Design review of a minibinder against a Vibrionaceae 4,5-dioxygenase

The binder covered a patch of the Vibrionaceae 4,5-dioxygenase made up largely of a loop rich in basic residues and a short helix near the C-terminus. All structures and outcomes here were computed, and no binding was measured in an experiment.

Target sequence: MQLNENRQYPQNLHHHYHAHVYFDSSSAAFAQQLRESIHHQLGVEIGRFHRKKVGPHTMWSYQILFQKNNFDTVVNWLELQRKHLSILIHGVTGDDYLDHTDNAYWLGESVELDLSAFTASPKMT

Starting design, a 92-residue minibinder: RREEEEAEWYLRFFIYESEQSGGGYDDLSDAEYEALYEYLFGVLLDYIREVRRRRGSSSSSSLSSSERRELKRRYLRASREFLRRVARSRSQ

Computed backbone of the complex, before any changes:
Amino acid sequence: MQLNENRQYPQNLHHHYHAHVYFDSSSAAFAQQLRESIHHQLGVEIGRFHRKKVGPHTMWSYQILFQKNNFDTVVNWLELQRKHLSILIHGVTGDDYLDHTDNAYWLGESVELDLSAFTASPKMT
Amino acid sequence: RREEEEAEWYLRFFIYESEQSGGGYDDLSDAEYEALYEYLFGVLLDYIREVRRRRGSSSSSSLSSSERRELKRRYLRASREFLRRVARSRSQ
Repeated sequence: MQLNENRQYPQNLHHHYHAHVYFDSSSAAFAQQLRESIHHQLGVEIGRFHRKKVGPHTMWSYQILFQKNNFDTVVNWLELQRKHLSILIHGVTGDDYLDHTDNAYWLGESVELDLSAFTASPKMT
Repeated sequence: RREEEEAEWYLRFFIYESEQSGGGYDDLSDAEYEALYEYLFGVLLDYIREVRRRRGSSSSSSLSSSERRELKRRYLRASREFLRRVARSRSQ
């Protein structure tokens, strides 16, 4: 599979999206401040502020849920406000591996993800 | 240490799968979530330690398929029991 950064320019190809804002102990105060701004200025659904790794995410993070109809607004706002934080944006299609690879876009530097549960073993029953 | 890291890895993905299927923990307060996490971590860690004790000195491989299924069953049972406790305490 080939990722072309010019072709990874925001393409609104899905109906549902998640964004993940990554942080660590040194950036947690800003990440929390940003989370409040997201809530008040974008009004999107925001998940728990995790000071633990969750799922494939190898840094601390929180999730933002948004849709096709506000994709451009949310993505543009996040790029302008994130400063040095990395943000993963991905489609939600039902295929976790694809969503974190081909259906993924990064604002800022990418974070290495742990995809081992999505490709190395069958899904848990 | 290594057993703790293994338990954490399984817990990370079990929680992820639960939230993906619509049966997650979004309704819990932060304090309830932390208590749930600690409880589930202990349940998983106890089982992993039990498996490793039965194997003797082997420190190598991950859990077998049957051990992973049993780990998942213990997770689900513990999760349901915790959520029932929360529901009872909120109704009192």

At the start, the binder's first helix lay across the target's loop from Lys53 to Pro56 and reached Asp96, Asp114, Ala117 and Phe118. The binder's following loop and second helix met the target's Arg48 and Lys52. Each trial made one or more swaps in the working design, the best binder up to that point, and was compared with it.

The first trial, Phe13Tyr, was predicted to impair binding. On the binder's first helix, Phe13 had nestled among the target's Gly55, Pro56, Asp114, Ala117 and Phe118, whereas tyrosine kept only Ala117. The added hydroxyl was probably hard to accommodate in this mostly nonpolar site.

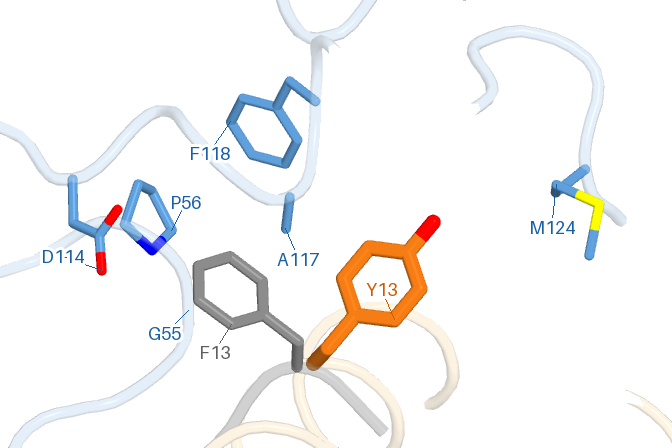
Phe13Tyr near the target's Gly55, Pro56, Ala117 and Phe118, with the old side chain in gray, the new one in orange and target residues in blue. The close-ups each come from a single predicted structure, whose polar contacts are dashed; a bond that most other predictions lack is treated as absent in the text.

Phe13Lys, at the same position, was strongly disfavored by the calculation. Lysine gave up the ring's packing and hydrogen-bonded to the backbone of the target's Ala117 and Thr119. The binder shifted, touching the target's Ser121 and Pro122 but losing the hydrogen bonds from its Trp9 to Asp114 and its Tyr16 to Asp96. A flexible, charged chain apparently could not hold the helix in place.

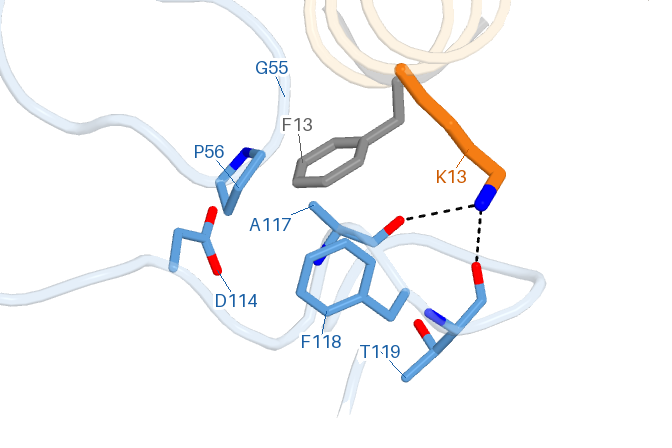
Phe13Lys with the target's Gly55, Pro56, Ala117, Phe118 and Thr119.

Tyr16Asp, a helical turn further along, underperformed badly in silico. Tyr16 had rested against the target's Gly55, Pro56, Asp96 and Phe118, with a hydrogen bond to Asp96. The variant could not be placed reliably on the target, plausibly because aspartate removed the aromatic surface and brought a negative charge near the target's Asp96.

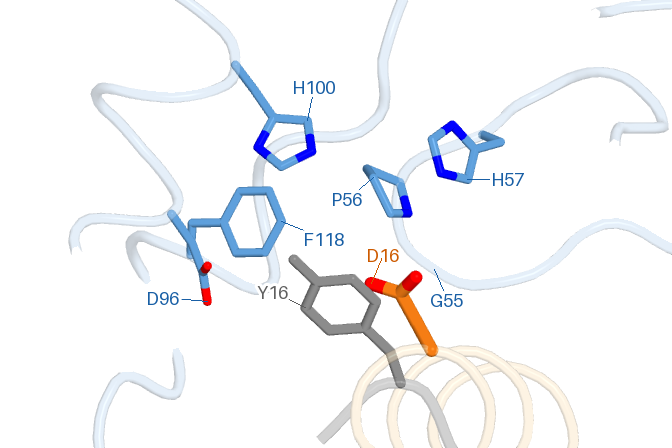
Tyr16Asp with the target's Gly55, Pro56, Asp96 and Phe118.

Asp26Val, in the loop after the binder's first helix, was predicted to improve binding. Aspartate had only grazed the target's Arg48, while valine settled against Gly47, whose lack of a side chain may leave room for a small nonpolar group. Elsewhere, the binder's Glu19 gained contact with the target's Gln63 and its Gln20 hydrogen-bonded to His18, while its Trp9 and Phe13 let go of Asp114. This variant became the working design.

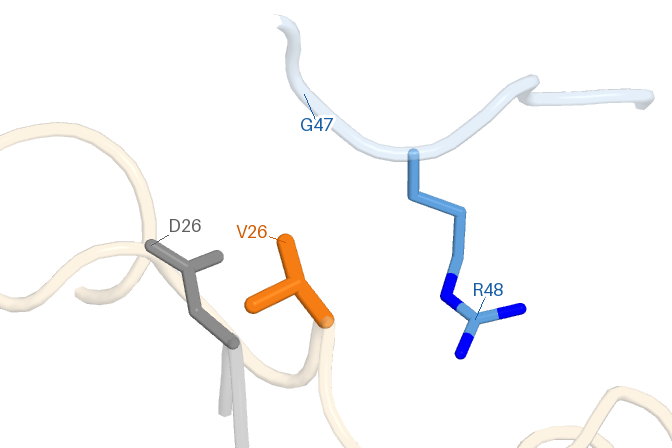
Asp26Val with the target's Gly47 and Arg48.

The calculation disfavored Glu34Phe, on the binder's second helix. Glutamate had formed a salt bridge with the target's Lys52, and phenylalanine found no lasting partner. A new hydrogen bond from the binder's Glu19 to the backbone of the target's Arg48 apparently did not make up for the lost charge pair.

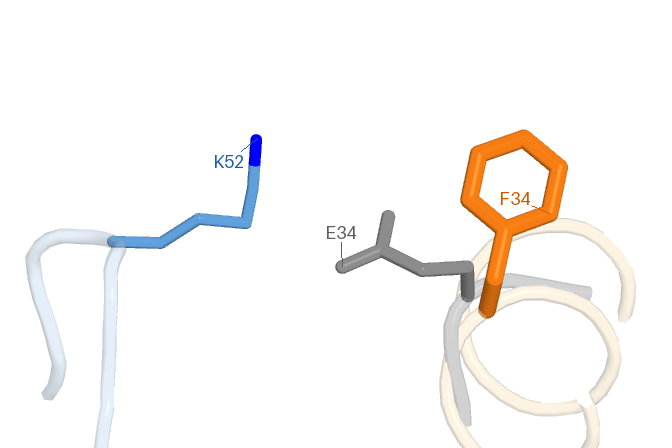
Glu34Phe with the target's Lys52.

Phe13Tyr, tried again with Val26 in place, underperformed the working design in silico. Tyrosine once more kept the target's Ala117 but lost Gly55, Pro56 and Phe118. Its neighbors on the binder loosened too: Trp9 lost a hydrogen bond to the target's Ser116, and Arg12 lost a hydrogen bond to the Gly55 backbone and its salt bridge with Asp114.

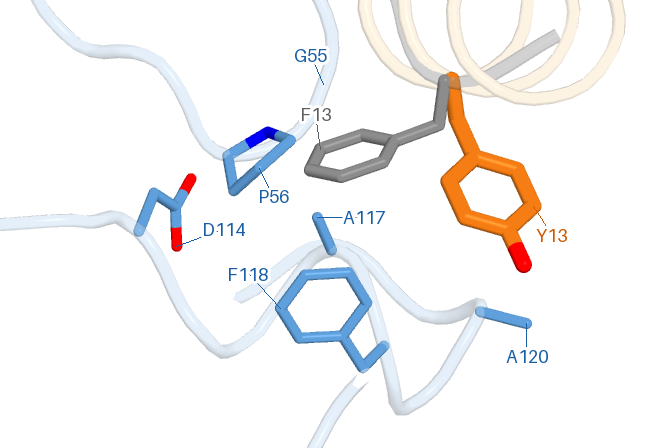
Phe13Tyr in the Val26 design, with the target's Gly55, Pro56, Ala117 and Phe118.

Trp9Tyr + Phe13Trp + Tyr33Phe + Ser65Ala outperformed the working design in silico. On the first helix, Tyr9 kept the hydrogen bond to the target's Ser116 but not the packing against Ser116 and Ala117, and Trp13 covered the same target residues as phenylalanine had. On the second, Phe33 lay against the target's Arg48 as tyrosine had. Position 65, on the third helix, made no stable contact before or after.

The binder's Tyr16 also traded its hydrogen bond to the target's Asp96 for contact with Val54 and His57, and its Glu19 bonded to the Arg48 backbone. The larger ring at position 13 may have filled its site better, but no single swap could be credited. All four were carried forward.

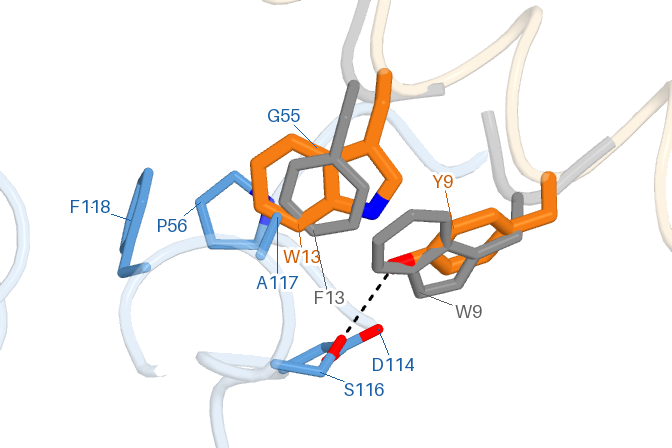
Phe13Trp and Trp9Tyr with the target's Gly55, Pro56, Ser116, Ala117 and Phe118.

Tyr9Thr left predicted binding about the same and was not kept. The shorter threonine lost the hydrogen bond to the target's Ser116 and made no regular contact in its place, which suggested that this bond contributed little.

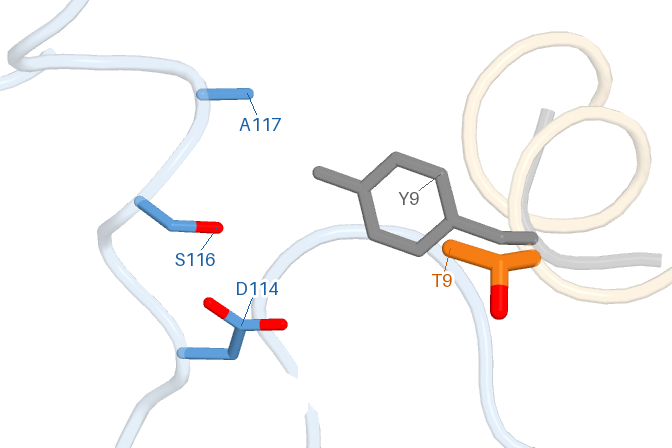
Tyr9Thr with the target's Asp114, Ser116 and Ala117.

Trp13Val was disfavored by the calculation. Valine kept the target's Ala117 but lost Gly55, Pro56 and Phe118, touching Ala120 and Ser121 instead. The binder's Tyr9 and Phe14 also gained contacts at that end of the site, while its Glu19 and Ser29 lost hydrogen bonds to the target's Arg48. Valine was nonpolar but probably too small to bridge the target's loop and helix.

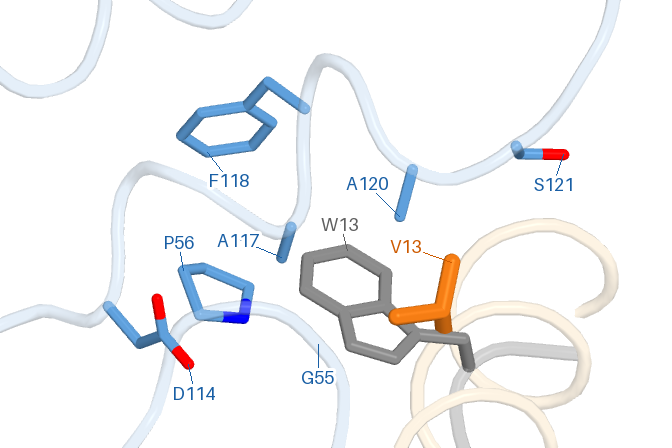
Trp13Val with the target's Gly55, Pro56, Ala117, Phe118, Ala120 and Ser121.

Arg12Leu, on the first helix, was favored by the calculation and joined the working design. Arginine had lain against the target's Lys53 and Val54; leucine lay against Lys52 and Val54 and preserved the backbone-to-backbone hydrogen bond with Gly55. The binder's Glu19 moved its packing from the target's Gln63 to His50. Leucine probably suited Val54 and the hydrocarbon stem of Lys52, and it removed a positive charge beside a basic loop.

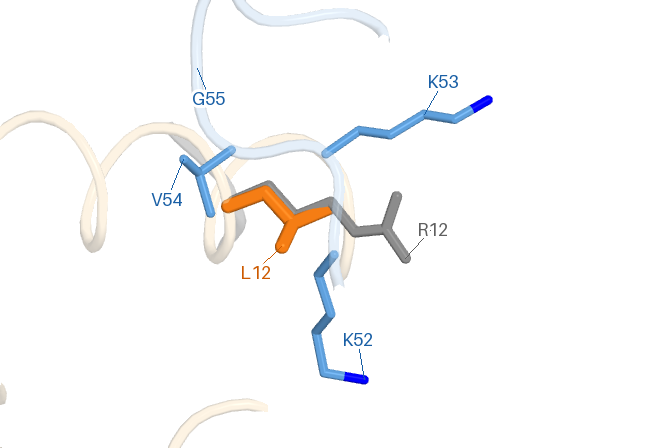
Arg12Leu with the target's Lys52, Lys53, Val54 and Gly55.

Ser29Ala, in the binder's loop, made no appreciable difference in silico and was set aside. Serine had hydrogen-bonded to the target's Arg48 through its backbone, whereas alanine only brushed that residue. The neighboring backbone contacts with Arg48 may have been enough.

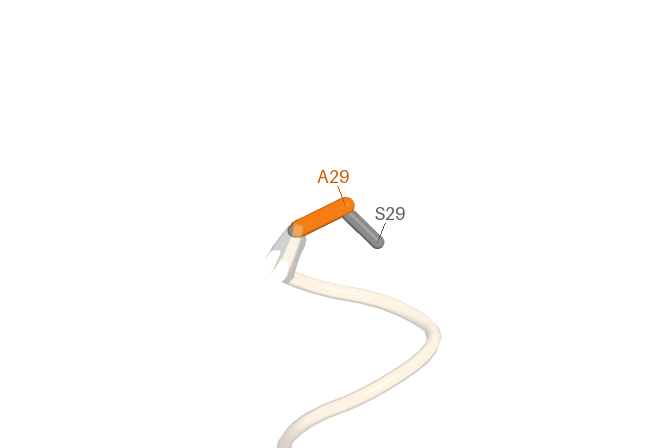
Ser29Ala, with no target residue close enough to be drawn.

Leu12Ala + Ile15Met + Leu28Tyr + Phe33Lys was predicted to impair binding severely, and no dependable model of the complex emerged. Before the swaps, Leu12 had contacted the target's Lys52, Val54 and Gly55, and Ile15 had skimmed His50 and Val54. The backbone of Leu28 and the ring of Phe33 had both engaged the target's Arg48. Lost packing at position 12 and a positive charge beside Arg48 were plausible causes, but the trial could not separate the swaps.

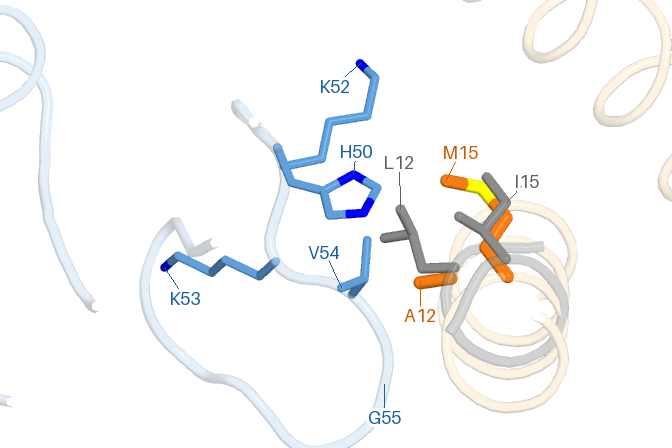
Leu12Ala and Ile15Met, laid onto the earlier design's pose, with the target's His50, Lys52, Val54 and Gly55.

Glu19Lys, on the first helix, fell far behind the working design in silico. Glutamate had rested against the target's His50 and hydrogen-bonded to both that residue and the backbone of Arg48. With lysine, the binder's position became uncertain. The charge reversal likely broke those bonds and set up repulsion from the basic loop.

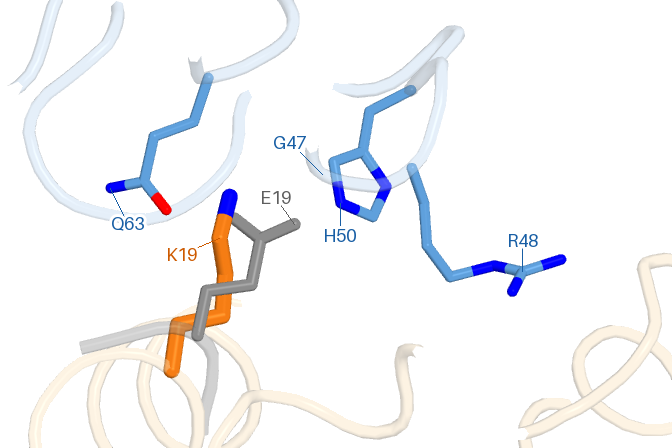
Glu19Lys with the target's Gly47, Arg48, His50 and Gln63.

The calculation was essentially indifferent to Tyr37Trp, on the second helix, so tyrosine stayed. Either ring lay against the target's Lys52, and the larger one found no further partner. The binder's Glu19 lost its bond to the target's Arg48 backbone without evident cost.

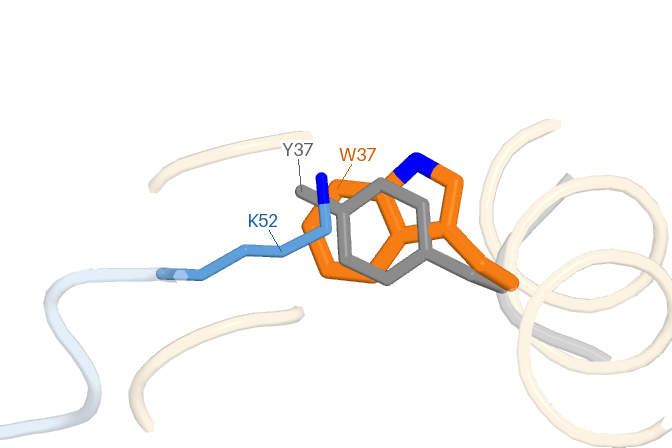
Tyr37Trp with the target's Lys52.

Gln20Arg, on the first helix, performed about as well as the working design in silico and was not adopted. Glutamine had made only glancing contact with the target's His18 and Gln63; arginine formed backbone hydrogen bonds with them and a salt bridge with Asp96. The binder's Phe33 gained contact with the target's His50, but its Glu19 lost packing there and its bond to Arg48. The gains and losses may have cancelled.

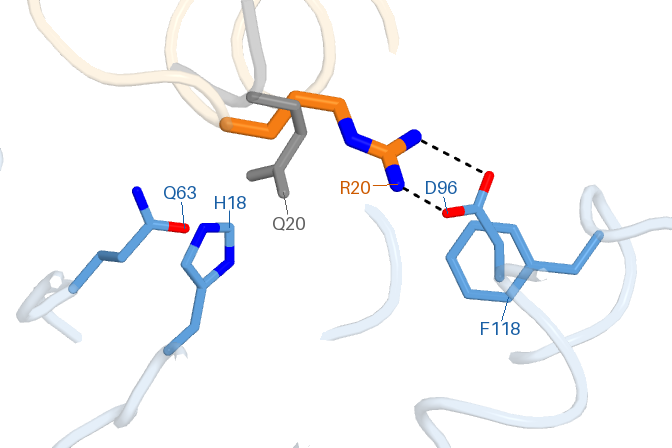
Gln20Arg with the target's His18, Gln63, Asp96 and Phe118.

Leu12Phe was heavily disfavored by the calculation. Phenylalanine kept the target's Val54 and the backbone bond with Gly55 but touched Lys53 instead of Lys52, much as arginine had. The binder's Glu19 slid from the target's His50 back to Gln63, while its Tyr9 bonded to Ser116 and its Trp13 touched Asp114. A rigid ring may have fitted poorly here, though the contacts did not explain so large a drop.

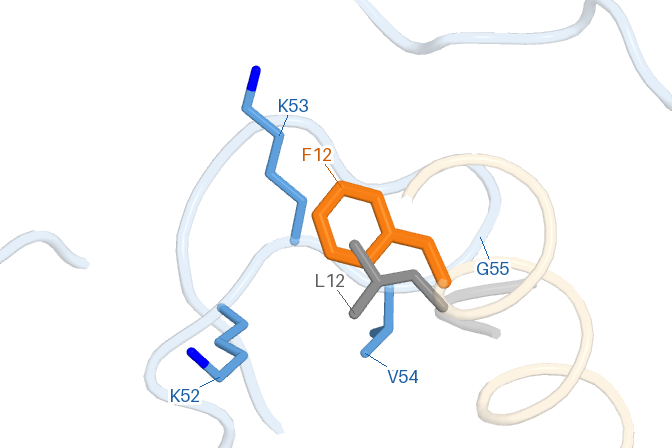
Leu12Phe with the target's Lys52, Lys53, Val54 and Gly55.

Phe33Arg was predicted to impair binding greatly. The phenylalanine ring had lain against the target's Arg48, and with arginine in its place no reliable bound arrangement was found. Like charges probably repelled where an aromatic face had suited the target's side chain, consistent with the earlier combination containing Phe33Lys.

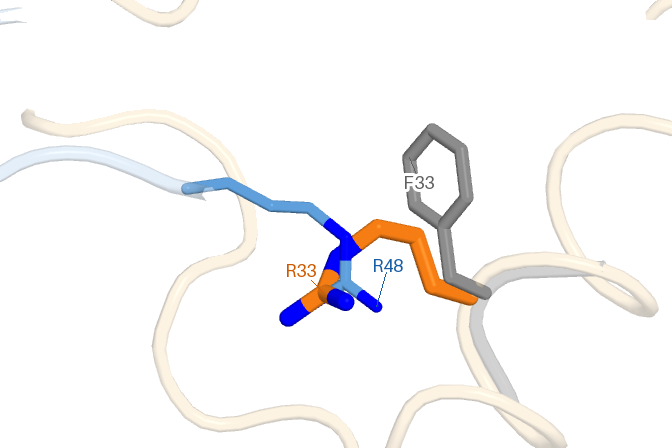
Phe33Arg, laid onto the earlier design's pose, with the target's Arg48.

The best design overall carried Trp9Tyr + Arg12Leu + Phe13Trp + Asp26Val + Tyr33Phe + Ser65Ala. It far outperformed the starting design in silico, and its interface was predicted with confidence.

Final design: RREEEEAEYYLLWFIYESEQSGGGYVDLSDAEFEALYEYLFGVLLDYIREVRRRRGSSSSSSLSASERRELKRRYLRASREFLRRVARSRSQ

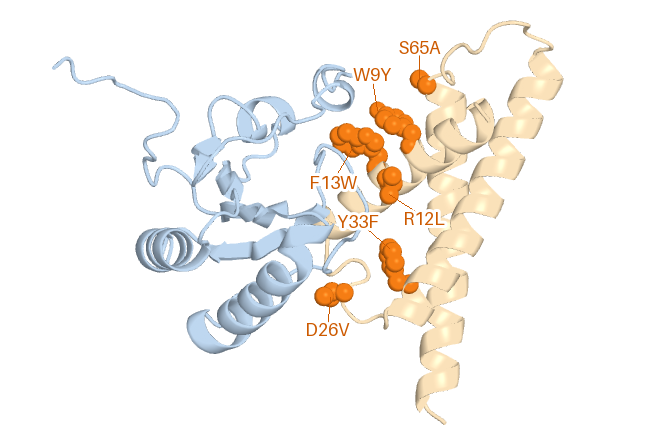
The final complex, with the target in pale blue, the binder in pale orange and the side chains that differ from the start as orange spheres.

Along the binder's first helix, the predictions favored nonpolar side chains of the right shape. Position 13 wanted tryptophan or phenylalanine between the target's Gly55 and Pro56 on one side and Ala117 and Phe118 on the other; tyrosine, valine and especially lysine were disfavored. Tyr16 covered the adjoining surface and could not be replaced by aspartate. Position 12 did best with leucine against the target's Lys52 and Val54, less well with arginine and far worse with phenylalanine.

Around the target's basic loop, the predictions favored acidic and aromatic partners: Glu19 at His50, an aromatic ring at position 33 against Arg48, and glutamate over phenylalanine at position 34 near Lys52. Valine was preferred to aspartate at position 26, beside the target's Gly47. The final model also held the target's Arg48 through the backbone of binder residues 25, 28 and 29 and a salt bridge from Asp30. Positions 9, 20, 29 and 37 each tolerated a swap with little predicted change, while positive charge at positions 13, 19 and 33 was the clearest thing to avoid.